# A nanobody against a RelE/ParE family toxin

The target was a bacterial RelE/ParE family toxin from a type II toxin-antitoxin system: MPDQRKRLPAVFFRAATGREPVREWLRELEKEDRRVIGVDIKTVEFGWPVGMPVCKSVGKGIWEVRSNLARNRIARVLFCIYDGYMVLLHGLIKKSGKLPKVDLDLARERKSQVEEG

The starting binder was a nanobody (VHH) of 124 residues: QVQLVESGGGMVQPGGSLRLSCAASGFTFSFAATSWVRRAPGKGPEWVSTISHDGAMTSYADSVKGRFTISRDNAKNTLYLQMNSLKPEDTALYYCTALPVYFEDDELVAREYWGQGTQVTVSS

The site combined a helical stretch of the target with neighbouring loops, a strand and the N-terminus. Along the helix, basic K31, R34, R35 and K42 lay among nonpolar V36, V39 and F46 and acidic D40. The target's loop from V50 to V54 offered more nonpolar surface, and its strand from R66 to N68 offered polar groups.

Residues are numbered sequentially along each chain, not by an antibody scheme. All structures and outcomes described here were computed, and none was measured in an experiment.

## M57L

There was reason to expect that M57L, in CDR2, weakened binding. The methionine had rested against target P53 and V54, whereas the leucine candidate could not be placed reliably on the target. A branched side chain may have fitted less well than a flexible, unbranched one. The starting design remained the running best.

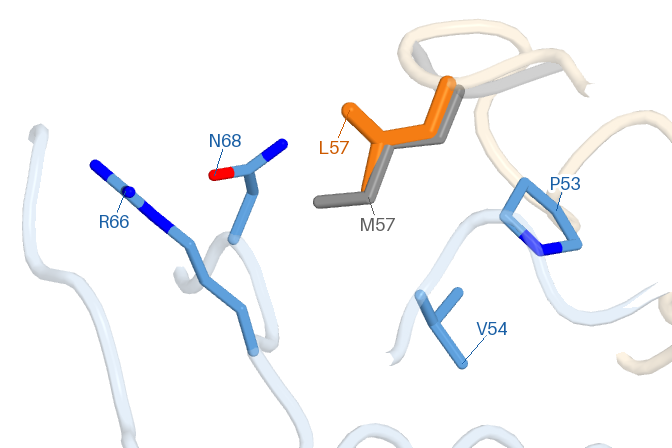
Binder M57L beside target P53, V54, R66 and N68, with the old side chain gray, the new one orange and target residues blue. The close-ups each come from a single predicted structure, whose polar contacts are dashed; the text counts only contacts that most of the models share.

## D105G

Taken alone, D105G in CDR3 was predicted to tighten binding, and the candidate became the running best. Neither aspartate nor glycine touched the target steadily. Elsewhere, the backbone of binder A110 gained a hydrogen bond to target D3, while binder W114 lost contact with target P2. Glycine may have let the loop settle differently, but no direct contact explained the gain.

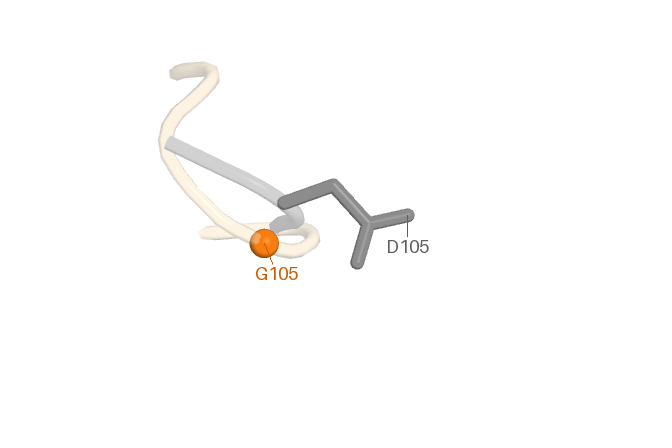
Binder D105G, with no target residue near enough to be drawn.

## A56S

With A56S in CDR2, the binder was expected to hold the target about as before. The alanine had only grazed target N68, and the serine formed a hydrogen bond to it. Such a bond may do little more than replace bonds to water. The mutation was not kept.

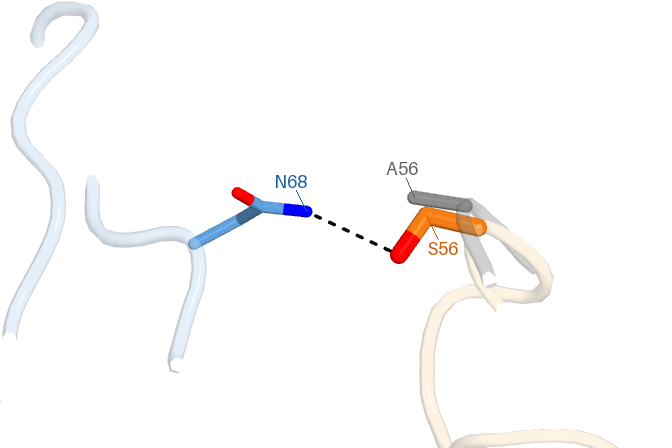
Binder A56S beside target N68.

## E112Q

After E112Q in CDR3, predicted affinity was roughly level with that of the running best. The glutamate had no steady partner, and the glutamine lay against target Q4. However, the backbone hydrogen bond from binder A110 to target D3 disappeared, so gain and loss may have cancelled. The binder retained E112.

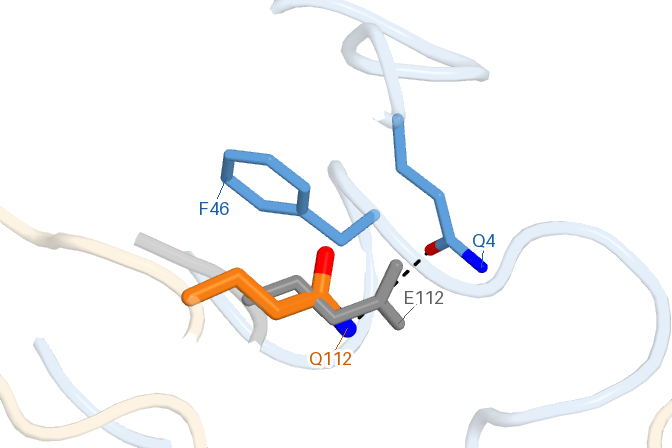
Binder E112Q with target Q4 and F46.

## L108K

When L108K was made in CDR3, predicted binding fell steeply. The leucine had brushed target R34, G38 and K42, and the lysine candidate had no dependable bound arrangement. Repulsion between the new positive charge and the basic helix was a plausible cause. The mutation was dropped.

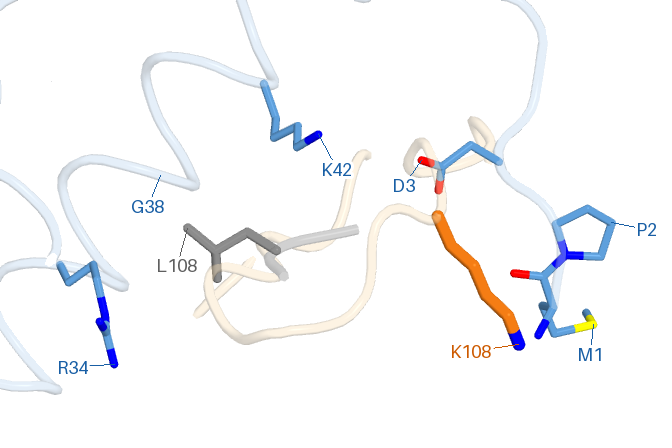
Binder L108K laid onto the earlier design's pose, with target M1, P2, D3, R34, G38 and K42.

## M57R

The computation gave reason to expect stronger binding from M57R. In the running best, the methionine lay against target P53, V54 and R66. Arginine preserved the packing with P53 and V54, formed a salt bridge with target D40 and donated a hydrogen bond to the backbone of R66. Its long stem apparently served the nonpolar loop as methionine had, while its charged tip reached polar partners.

Elsewhere, binder P45 and W114 gained contact with target P2 and M1, respectively, and the bond from binder A110 to target D3 was lost. M57R was carried forward with D105G.

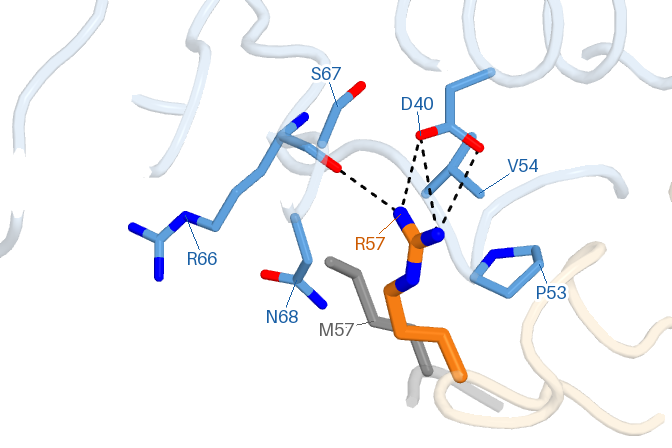
Binder M57R among target D40, P53, V54, R66, S67 and N68.

## R57V

On its own, R57V gave a candidate predicted to bind far less tightly than the running best. Valine still met target P53 and V54, but the salt bridge to D40 and the hydrogen bond to the R66 backbone were gone, as was the contact of binder P45 with target P2. Covering the loop thus seemed no substitute for the polar interactions, and arginine stayed.

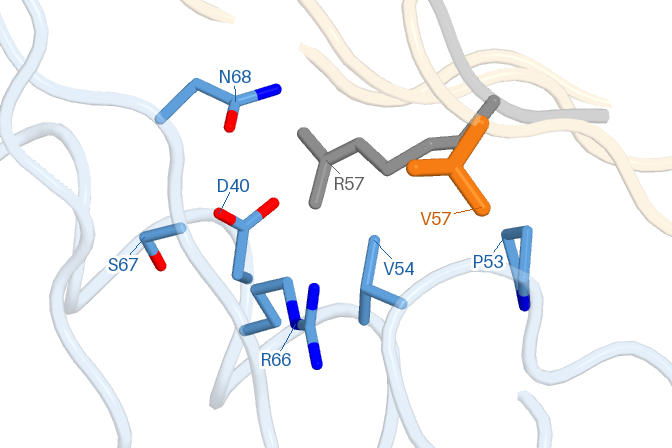
Binder R57V with target D40, P53, V54 and R66 to N68.

## F103V

With F103V in CDR3, the modelled binder held the target about as well as before. Phenylalanine had lain along target K31, R34 and R35, and valine kept K31 and R35. The backbone of binder E112 gained a hydrogen bond to target Q4, while binder P45 and W114 lost contacts at the target's N-terminus. A smaller nonpolar group appeared sufficient, but the running best was unchanged.

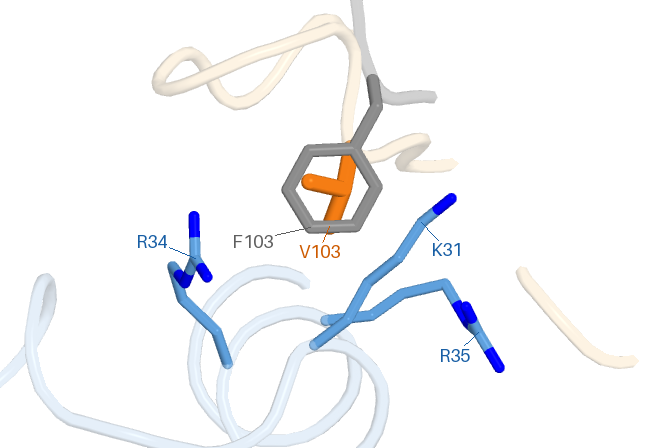
Binder F103V beside target K31, R34 and R35.

## R57F

After R57F, the binder showed a loss in computed affinity. The ring touched target P53, V54, R66 and N68, but could not reproduce arginine's salt bridge to D40 or its hydrogen bond to the R66 backbone. Binder L108 also shifted from target R34 to G38, binder E112 gained a backbone hydrogen bond to target Q4, and binder P45 left target P2. Broader packing may explain why phenylalanine cost less than valine. Arginine was again retained.

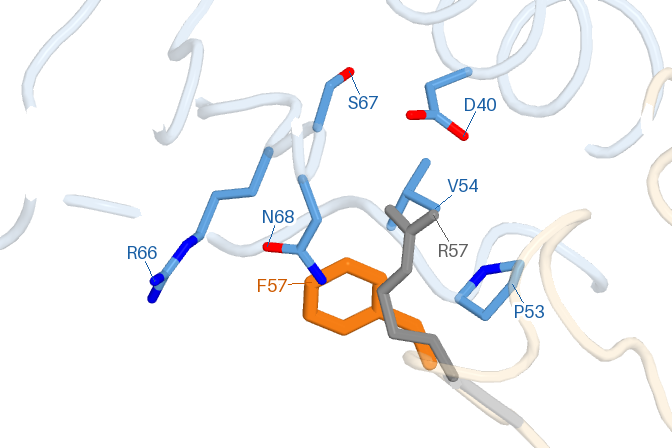
Binder R57F among target D40, P53, V54 and R66 to N68.

## D54Y

Making D54Y in CDR2 sent predicted binding sharply down. The aspartate had made only glancing contact with target N68, and the tyrosine candidate could not be positioned with confidence. That faint contact did not explain so large a loss, although the added bulk or the removal of negative charge might have contributed. The candidate was set aside.

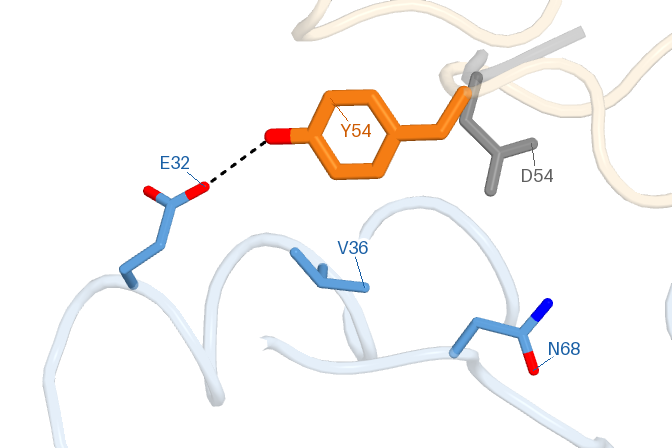
Binder D54Y near target E32, V36 and N68.

## A110M

A110M, in CDR3, was expected to make binding much weaker. Alanine had sat against target K42, and methionine reached F46 as well. Binder E112 gained contact with target Q4, while binder P45 lost target P2. The longer side chain may have crowded a place where the two proteins already fitted closely. It was not adopted.

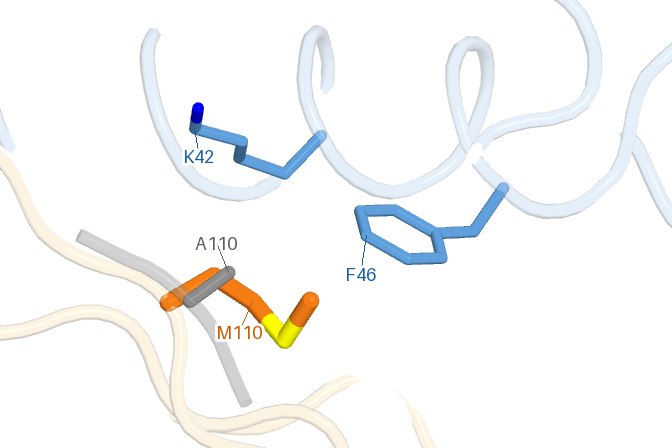
Binder A110M beside target K42 and F46.

## T58Y

Taken alone, the CDR2 mutation T58Y was predicted to leave binding about as tight as in the running best. Threonine and tyrosine alike merely skimmed target P53, suggesting that the added ring had little to engage. Binder E112 gained a backbone hydrogen bond to target Q4, and binder P45 parted from target P2. Threonine was retained.

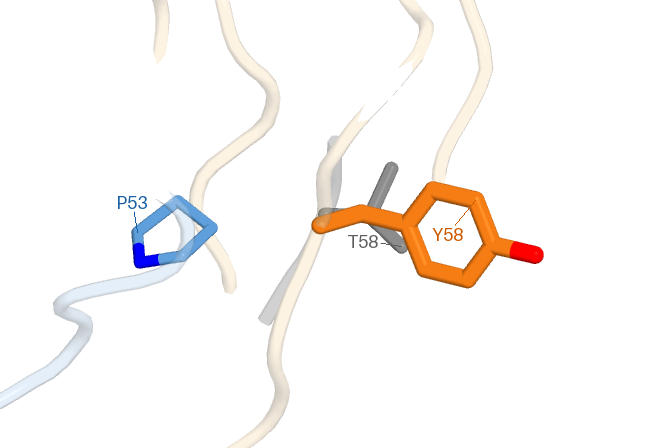
Binder T58Y near target P53.

## H53K

With H53K in CDR2, the binder was modelled to bind far less avidly. Lysine contacted target V36 and V39 just as histidine had. Binder P45 lost target P2, but that had also happened in neutral candidates, so the contacts did not account for the decline. One possible cause was the cost of partly burying a charge against valines. Histidine stayed.

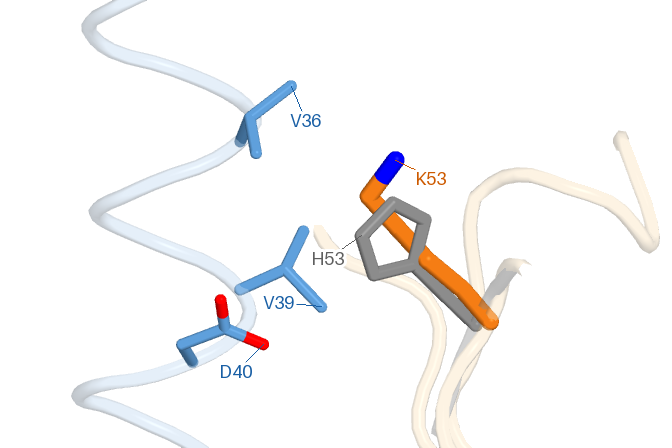
Binder H53K with target V36, V39 and D40.

## L99G

After L99G in CDR3, predicted affinity fell below that of the running best. Leucine had fitted against target K42 and F46, whereas glycine scarcely reached K42 and lost F46. Removing the side chain probably left the aromatic ring and the lysine's hydrocarbon stem less well covered. The mutation was discarded.

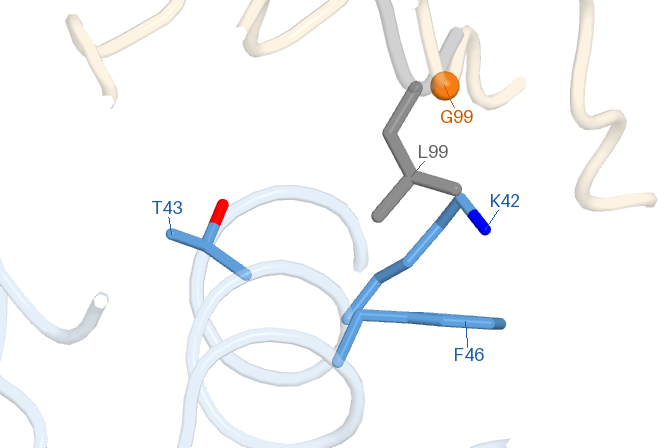
Binder L99G beside target K42, T43 and F46.

## A110V

When A110V was introduced, computed binding went down. Valine touched target K42 as alanine had, and binder P45 lost contact with target P2. Together with the methionine result, this suggested little room for anything larger than alanine, which was kept.

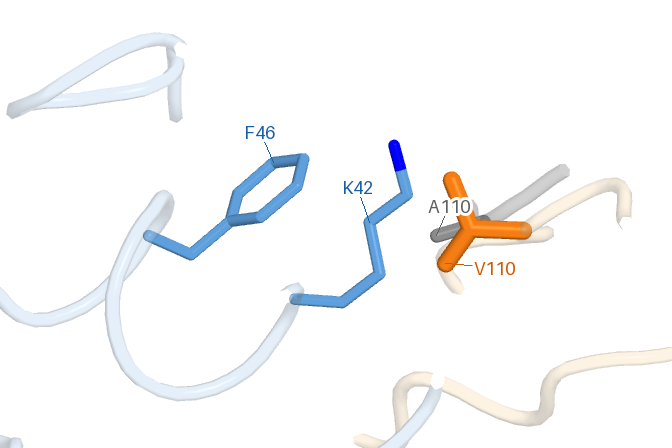
Binder A110V with target K42 and F46.

## L108V

There were grounds to expect that L108V strengthened binding. In the running best, the leucine leaned on target R34 and R35, while the valine settled against G38 instead. Glycine leaves a shallow hollow on a helix, and a compact, uncharged side chain may have suited it better than either leucine or lysine. This candidate became the running best.

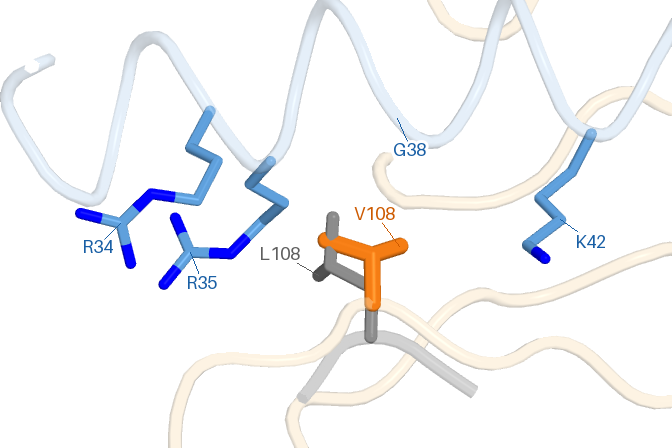
Binder L108V among target R34, R35, G38 and K42.

## F103K

By itself, F103K yielded a candidate predicted to bind much less tightly than the running best. The ring had covered target K31, R34 and R35, and with lysine no trustworthy placement emerged. Since valine had been tolerated here, positive charge facing a basic cluster was a likelier cause than loss of the ring. Phenylalanine was retained.

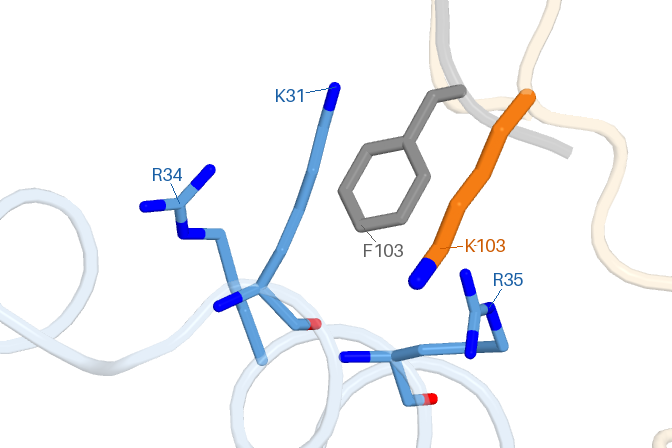
Binder F103K laid onto the earlier design's pose, with target K31, R34 and R35.

## The design with D105G, M57R and L108V

The best design overall carried D105G, M57R and L108V: QVQLVESGGGMVQPGGSLRLSCAASGFTFSFAATSWVRRAPGKGPEWVSTISHDGARTSYADSVKGRFTISRDNAKNTLYLQMNSLKPEDTALYYCTALPVYFEGDEVVAREYWGQGTQVTVSS

It was predicted to bind far better than the starting nanobody, although confidence in its modelled interface was only moderate.

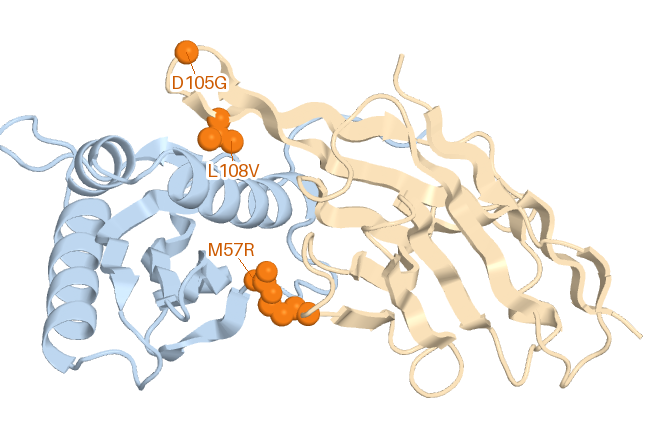
The whole final complex, with the target pale blue, the binder pale orange and the side chains that differ from the start as orange spheres.

## What the target asked of a binder

The predictions favored nonpolar packing along the target helix, joined to a well-placed charge. In CDR2, that charge was arginine at binder position 57, which lay against target P53 while reaching D40 and the R66 backbone. Nearby, binder H53 was preferred to lysine over target V36 and V39, and binder D54 was preferred to tyrosine.

In CDR3, they favored leucine at 99 against target K42 and F46, phenylalanine or valine at 103 along the basic cluster, compact valine at 108 over target G38, and small alanine at 110 beside target K42. Glycine was preferred at binder position 105 despite having no steady contact. Binder F31, A33, W47, T50, S59, V101 and W114 completed the interface, but their preferences went untested.

The predictions argued against lysine facing the helix at binder positions 53, 103 and 108, extra bulk at 110, removal of the side chain at 99, and nonpolar replacements for arginine at 57. Added contacts at the margins, as at 56 and 112, brought no predicted gain in binding.